Engineer: The target is a DUF4240 domain-containing protein from Actinomycetes: MTEDEFWALLETCRPSAPDPEADHLAPALTDHLAEGPVPAVTGFAEQLSQALYRLDRREFGEELSADEFLYTRAAVVAAGRAEYERALADPARFRRYAAEYVWAEALLYVPDQAYERLTGETWDRATAHSYESYSHTEGWADVPEEQAAPTDGRADAPESGSDRRPPAPRR

The starting binder is a nanobody, numbered sequentially along its chain: QVQLVESGGGLVRTGGSLRLSCAASGSITRIHRAKWYRQAPGLQREWIATIFSFGSTKYASSVEGRFTGSRENEETVYLYLNNLEPEDTAVYYCEVYDPRRFESYWGQGTQVTVSS

This is the structural model for those sequences.
Amino acid sequence: MTEDEFWALLETCRPSAPDPEADHLAPALTDHLAEGPVPAVTGFAEQLSQALYRLDRREFGEELSADEFLYTRAAVVAAGRAEYERALADPARFRRYAAEYVWAEALLYVPDQAYERLTGETWDRATAHSYESYSHTEGWADVPEEQAAPTDGRADAPESGSDRRPPAPRR
Amino acid sequence: QVQLVESGGGLVRTGGSLRLSCAASGSITRIHRAKWYRQAPGLQREWIATIFSFGSTKYASSVEGRFTGSRENEETVYLYLNNLEPEDTAVYYCEVYDPRRFESYWGQGTQVTVSS
């Protein structure tokens, strides 16, 4: 699935009534993707993860918890390509979503639910980029190259990634 | 089968307080997102509060500062109603959203009556 095809699918499935939390968009996307083939589902997951990853930066997510930031990023994606690109270019526009608690957790479950309907199996996929908050290390860098970040803080990351159940998209 | 039970409503005087609860039972094991609504006689249902999966809350301007939502555990959320006014008289409803099924569930409501 190309980036253009991803955004076109979101537009095709978008309800005519306001749906800022993707409560109607998410099942519509899932129904479409569940018609197959599986590469359409995995391609959608890749594009969704890339869109979330591009927003995974300090200027968007500072002062937000990991889950708040993830759900807010999902809401910006759910709003469609034009709004996504405006928010990506303008952190103040993104922060209005956060300030108004516009969260679209349901969008995060779409690839998992479509995959399960098609295959009868739980999702066990990896994407090129993690959708988890703070995984885009370059977007969260505080210091110039000559001031290396402490490695022991990052060395403890396995506990957060390996300790829990596979993250449900709701996280 | 999922069932939601709202409770804690009743008759209270102006300035009084109540605690509403929303408890899930049946096949649901966790409340992900809960919304509180109210409906006064002859009016449309009004959103008043949201309690999100991780515990953060959002309020309608008409109740902000007076009402507080919280999560008790995975199956129960509360709404604390403080400084109640006669205009708060309504049936209060809880909606729970299950993002894995893309389904919303509603309780039967609990009556709150605020007398002067």

Analyst: All structures and binding effects here are predicted by computation rather than measured.

Engineer: In the binder's CDR2, Ser53 grazes the target's Glu105. What does Ser53 to Asn do?

Analyst: Predicted affinity is about the same, so the starting design remains the template, the best so far. The pose shifts, Asn53 packs against and hydrogen-bonds to the target's Tyr71, and binder His32 bonds to Glu105, apparently for no net gain.

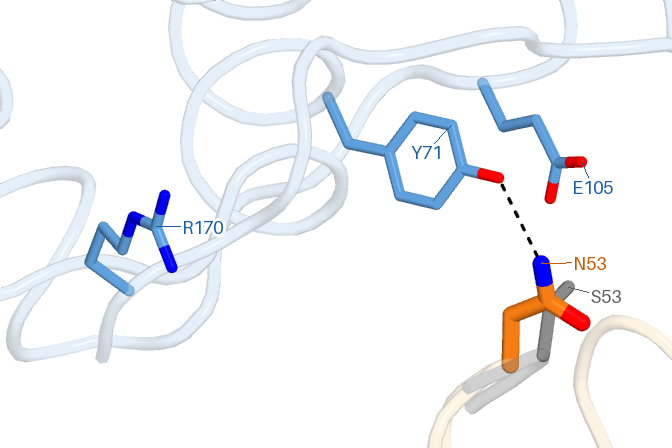
Ser53 to Asn near target Tyr71 and Glu105, with the old side chain gray, the new one orange and target residues blue. Only one of the repeated predictions is pictured each time, with dashes for its possible hydrogen bonds; some don't hold up in repeat predictions, and the text doesn't count them.

Engineer: And Ser53 to His, at that same light contact?

Analyst: Computed binding again holds level, and the template stays. The pose shifts and His53 only brushes the target's Trp103. This position seems to contribute little.

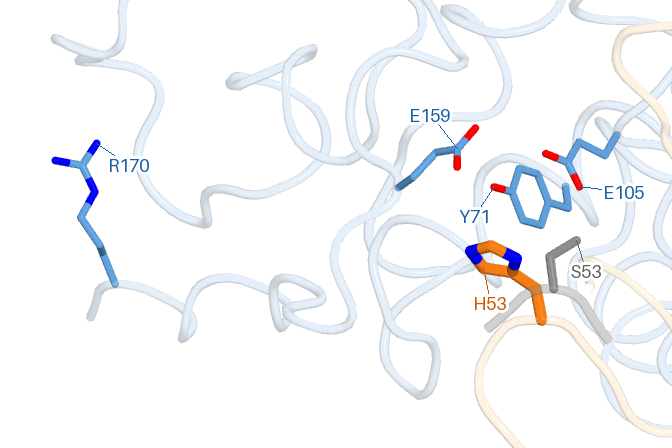
Ser53 to His, with target Tyr71, Glu105, Glu159 and Arg170.

Engineer: In CDR3, Tyr97 rests on the target's Asp23 and Ala106, and Phe102 on its Ala26, Pro27, Thr30, Ala106, Tyr109, Val110 and Gln113. What about Tyr97 to Phe with Phe102 to Leu?

Analyst: Predicted affinity decreases, so neither is kept. No reliable pose emerges. Leucine may cover that broad helical patch less well, but the two effects can't be separated here.

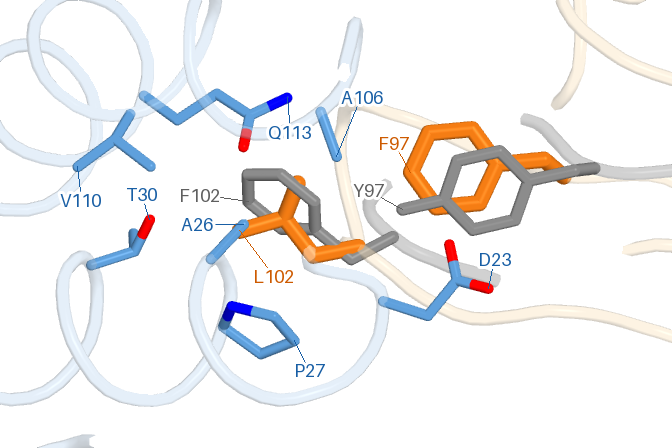
Tyr97 to Phe and Phe102 to Leu, with target Asp23, Ala26, Pro27, Thr30, Ala106, Val110 and Gln113.

Engineer: Arg30 in CDR1 just reaches the target's Arg170. How does Arg30 to Phe fare?

Analyst: Computed binding goes up sharply, and this variant becomes the template. Phe30 has no consistent target contact, so contacts don't explain the gain. Removing a positive charge near Arg170 might help.

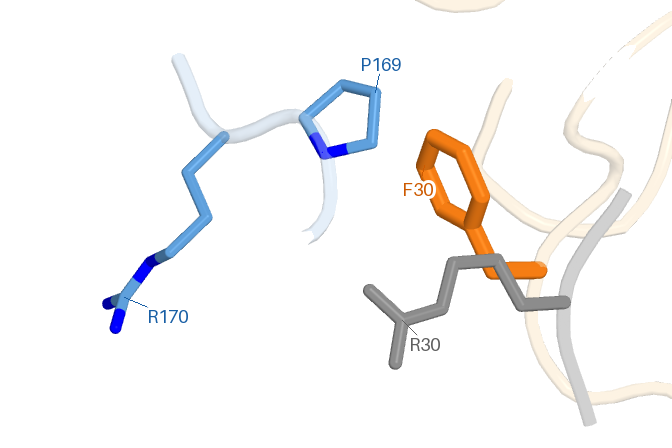
Arg30 to Phe, with target Pro169 and Arg170.

Engineer: Phe52 in CDR2 lies against the target's Tyr101 and Trp103, and Tyr97 against Asp23 and Ala106. Suppose we combine Phe52 to Leu and Tyr97 to Lys?

Analyst: Predicted affinity decreases steeply, and the template is unchanged. The pose is too uncertain to read. Two aromatic rings go at once, and either replacement could be responsible.

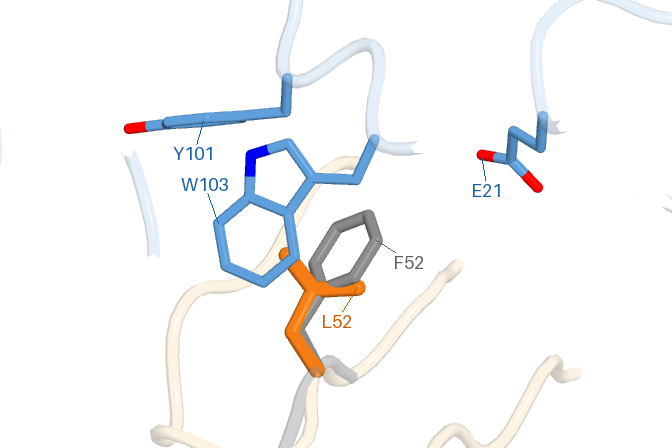
Phe52 to Leu, laid onto the earlier design's pose, with target Glu21, Tyr101 and Trp103.

Engineer: Arg33 in CDR1 forms salt bridges with the target's Glu21 and Asp23, while Phe102 covers its helical patch. What follows from Arg33 to Tyr plus Phe102 to Leu?

Analyst: A large drop in computed binding, so both are discarded. Again there is no dependable pose. Tyrosine cannot form those salt bridges, a plausible cost, though the leucine may share the blame.

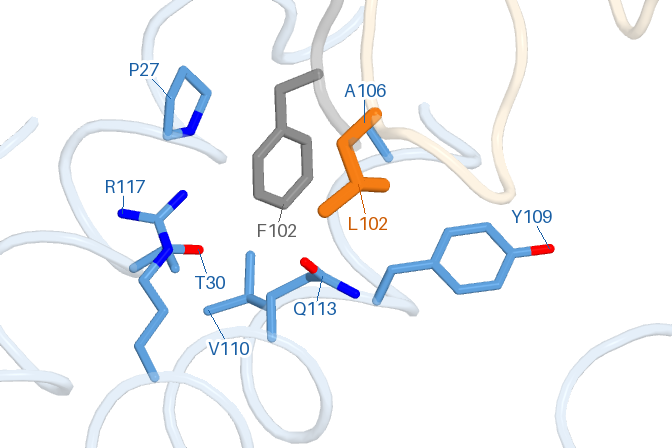
Phe102 to Leu, laid onto the earlier design's pose, with target Pro27, Thr30, Ala106, Tyr109 and Val110.

Engineer: What about Phe52 to Val alone, where the ring meets the target's Tyr101 and Trp103?

Analyst: Predicted affinity increases, and Val52 enters the template. It touches only Trp103, and binder Phe102 loses contact with the target's Tyr109. Those losses don't explain a gain, but a compact side chain may fit more easily here.

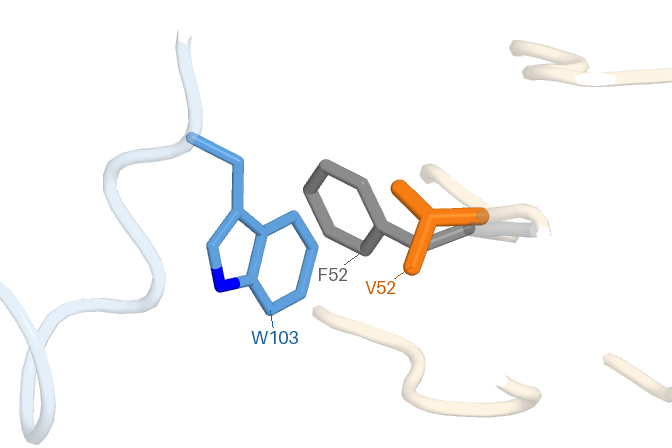
Phe52 to Val beside target Trp103, with the old binder laid onto the new pose.

Engineer: Also in CDR2, Phe54 contacts the target's Asp67, Glu68, Tyr71 and Trp103, and Ser56 contacts Trp103. What do Phe54 to Glu and Ser56 to Gly do together?

Analyst: Computed binding goes up, and both carry forward. Glu54 hydrogen-bonds to the target's Ser65 and still leans on Trp103, though it sits near the like charges of Asp67 and Glu68. Gly56 skims Tyr101. Binder Val52 gains contact with Tyr101, while binder His32 loses its bond to Glu105. The loop may settle better, but neither replacement can be credited alone.

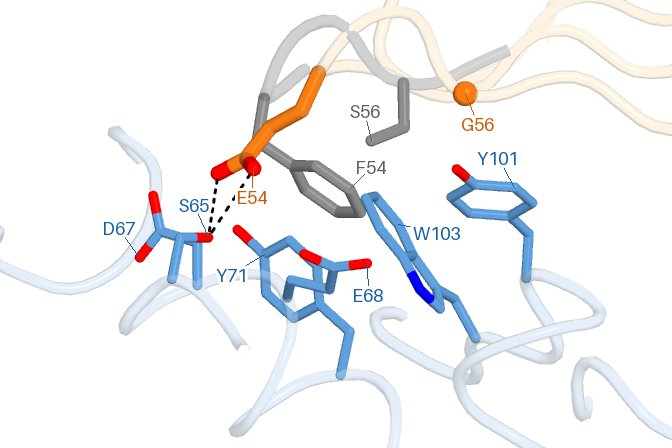
Phe54 to Glu and Ser56 to Gly, with target Ser65, Asp67, Glu68, Tyr71, Tyr101 and Trp103.

Engineer: With Gly56 only skimming the target's Tyr101, what happens with Gly56 to Pro?

Analyst: Predicted affinity decreases greatly, so glycine stays. Pro56 packs against Tyr101, but binder Val52 loses that contact and Arg33 loses its packing on the target's Glu21. Proline's rigid backbone probably suits this loop poorly.

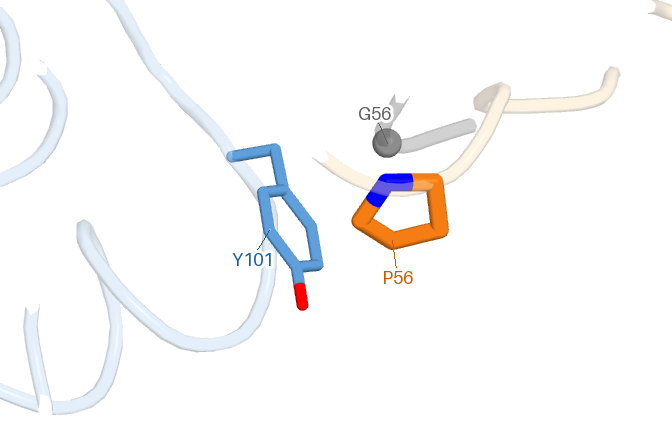
Gly56 to Pro, with target Tyr101.

Engineer: Thr50 in CDR2 hardly reaches the target's Glu21. Arg100 in CDR3 lies on the target's Tyr109 and Arg171, with hydrogen bonds involving the backbone to Gln113 and Arg171. How about Thr50 to Lys with Arg100 to Trp?

Analyst: Computed binding goes up, making this the template. In a shifted pose, Lys50 forms a salt bridge with Glu21, bonds to the backbone of the target's Glu100 and Tyr101, and packs on Tyr101. Trp100 spreads over the target's Tyr109, Asp112, Gln113, Ala168 and Pro169, keeping the backbone bond to Gln113. Binder His32 regains its bond to Glu105. The charge pairing and the broad ring could both help.

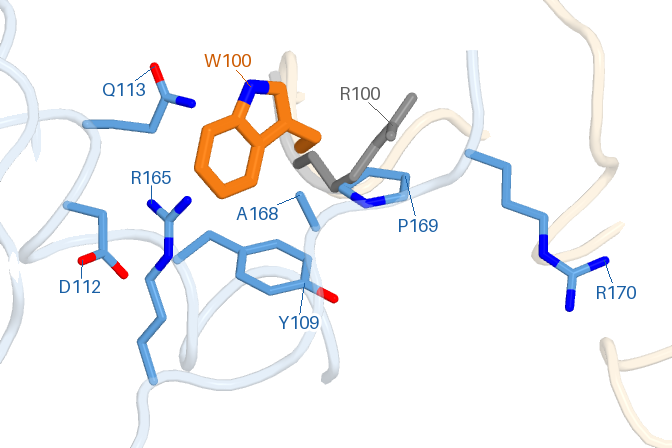
Arg100 to Trp, with target Tyr109, Asp112, Gln113, Ala168 and Pro169.

Engineer: Tyr97 still sits on the target's Asp23 and Ala106. Does Tyr97 to Trp make a difference?

Analyst: Predicted affinity is essentially unchanged, and the template keeps tyrosine. Trp97 touches the same two residues, suggesting that either ring serves.

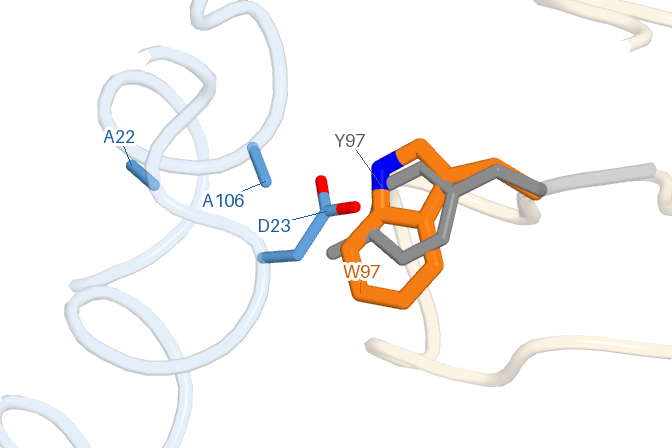
Tyr97 to Trp, with target Ala22, Asp23 and Ala106.

Engineer: Lys50 engages the target's Glu21, Glu100 and Tyr101, and Pro99 in CDR3 rests on its Glu105, Ala106 and Tyr109. What about Lys50 to Asn and Pro99 to Leu?

Analyst: Computed binding goes down a long way, so the template stands. The pose shifts, and Asn50 merely brushes Glu21, without the salt bridge or backbone bonds. Binder His32 and Glu54 lose their hydrogen bonds too. Leu99 keeps proline's partners, which points toward the lost lysine, though proline may also be shaping CDR3.

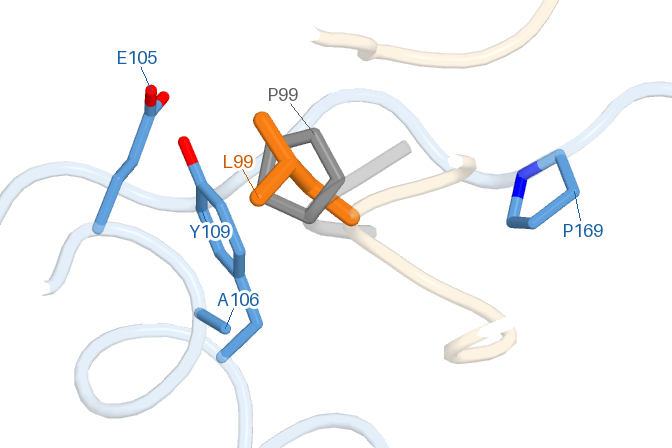
Pro99 to Leu, with target Glu105, Ala106, Tyr109 and Pro169.

Engineer: What does Tyr97 to Arg do where the ring meets the target's Asp23 and Ala106?

Analyst: Predicted affinity decreases, and Tyr97 stays. Arg97 gains a salt bridge to Asp23 and a hydrogen bond to its backbone, but gives up Ala106, while binder Arg33 packs less on the target's Glu21. A ring spanning both residues seems worth more than another charge pair.

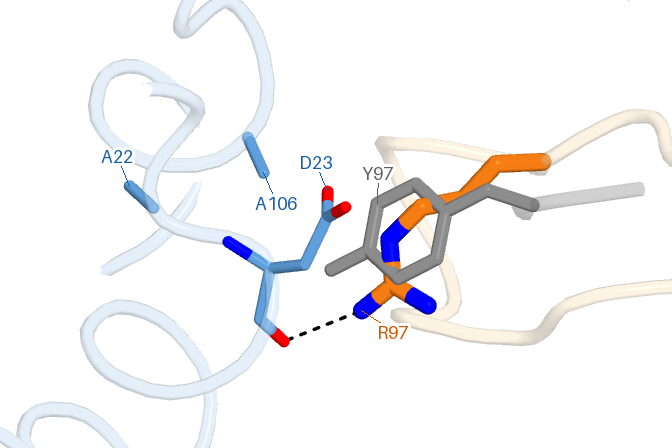
Tyr97 to Arg, with target Ala22, Asp23 and Ala106.

Engineer: In CDR1, His32 bonds to the target's Glu105 and touches its Pro169, and Arg33 pairs with Glu21 and Asp23. How do His32 to Asn and Arg33 to Glu fare together?

Analyst: Computed binding goes down heavily, and neither is retained. Asn32 keeps the Glu105 bond but not the Pro169 contact. Glu33 puts a negative charge beside Glu21, and binder Lys50 loses its packing on the target's Tyr101 and its bond to Glu100. The charge reversal is the likelier cause, though it isn't isolated.

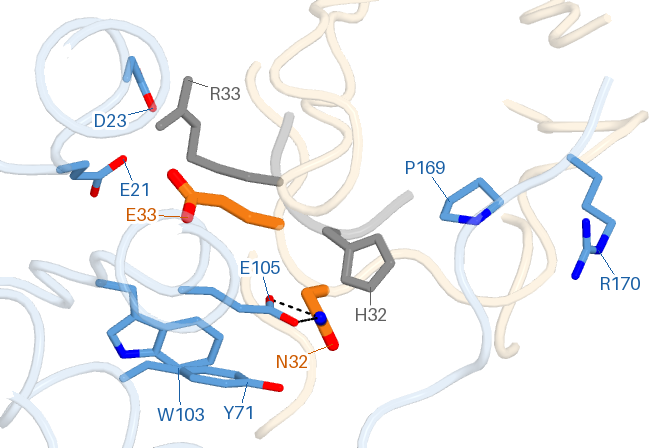
His32 to Asn and Arg33 to Glu, with target Glu21, Asp23, Glu105 and Pro169.

Engineer: Phe102 now covers the target's Ala26, Pro27, Thr30, Ala106, Val110 and Gln113. What about Phe102 to Leu by itself?

Analyst: Predicted affinity decreases, so the template keeps phenylalanine. Leu102 no longer reaches Val110, and binder Trp100 loses its packing on Gln113. The smaller side chain probably underfills the patch, consistent with both earlier variants containing it.

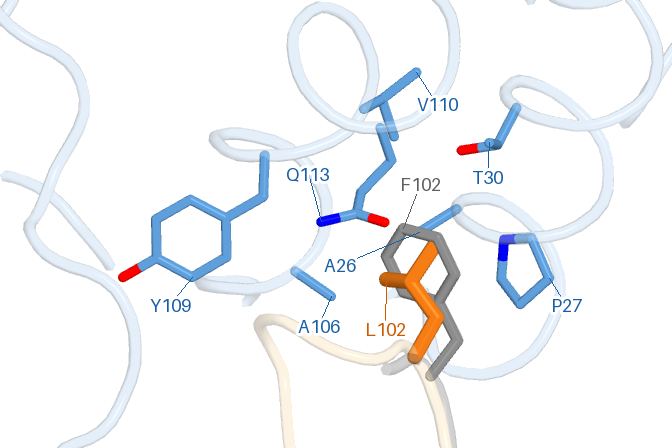
Phe102 to Leu, with target Ala26, Pro27, Thr30, Ala106, Tyr109, Val110 and Gln113.

Engineer: And Arg33 to Trp, at the salt bridges to the target's Glu21 and Asp23?

Analyst: The drop in computed binding is large, and Arg33 stays. Trp33 scarcely contacts either acid, and binder Lys50 again loses its Tyr101 packing and Glu100 bond. Every variant lacking Arg33 fares much worse, so its positive charge probably anchors this region.

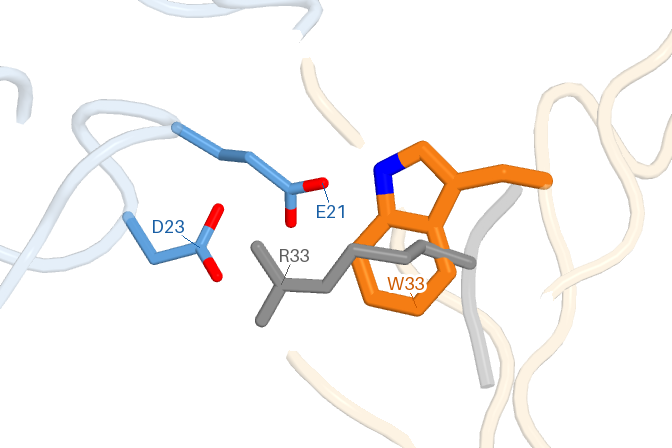
Arg33 to Trp, with target Glu21 and Asp23.

Engineer: Which design is best overall?

Analyst: The template carrying Arg30 to Phe, Thr50 to Lys, Phe52 to Val, Phe54 to Glu, Ser56 to Gly and Arg100 to Trp. Its predicted affinity is far above the start's, and its interface is modelled confidently: QVQLVESGGGLVRTGGSLRLSCAASGSITFIHRAKWYRQAPGLQREWIAKIVSEGGTKYASSVEGRFTGSRENEETVYLYLNNLEPEDTAVYYCEVYDPWRFESYWGQGTQVTVSS

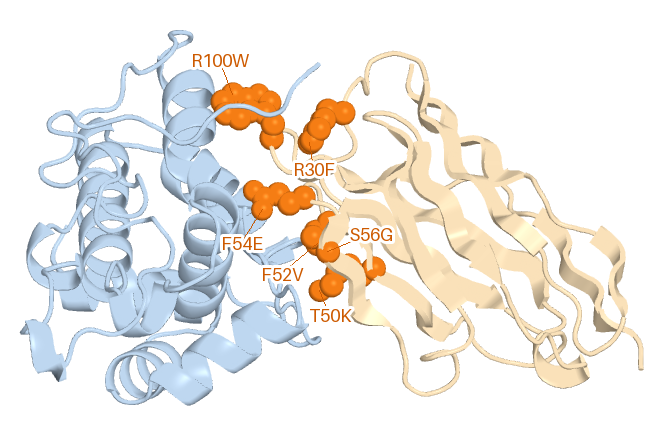
The whole final complex, with the target pale blue, the binder pale orange and side chains that differ from the start as orange spheres.

Engineer: What does this target want from a binder?

Analyst: The predictions favor positive charge facing its acidic loop: binder Arg33 against Glu21 and Asp23, with Lys35 and Lys50 also on Glu21. Binder Lys58 adds a salt bridge to the target's Glu100, and His32 a hydrogen bond to Glu105.

Along the target's helices, they favor aromatic side chains in CDR3: Tyr or Trp at 97, Phe at 102, and Trp at 100, which is only tested alongside Lys50. Beside the target's Tyr101 and Trp103, they favor a compact Val52, with Glu54 and Gly56 as a pair. Binder position 30 does better with Phe than Arg, for unclear reasons, while 53 seems tolerant.

They disfavor removing or reversing the binder's charge at 33, arginine at 97, leucine at 102, proline at 56, and giving up Lys50 and Pro99 together.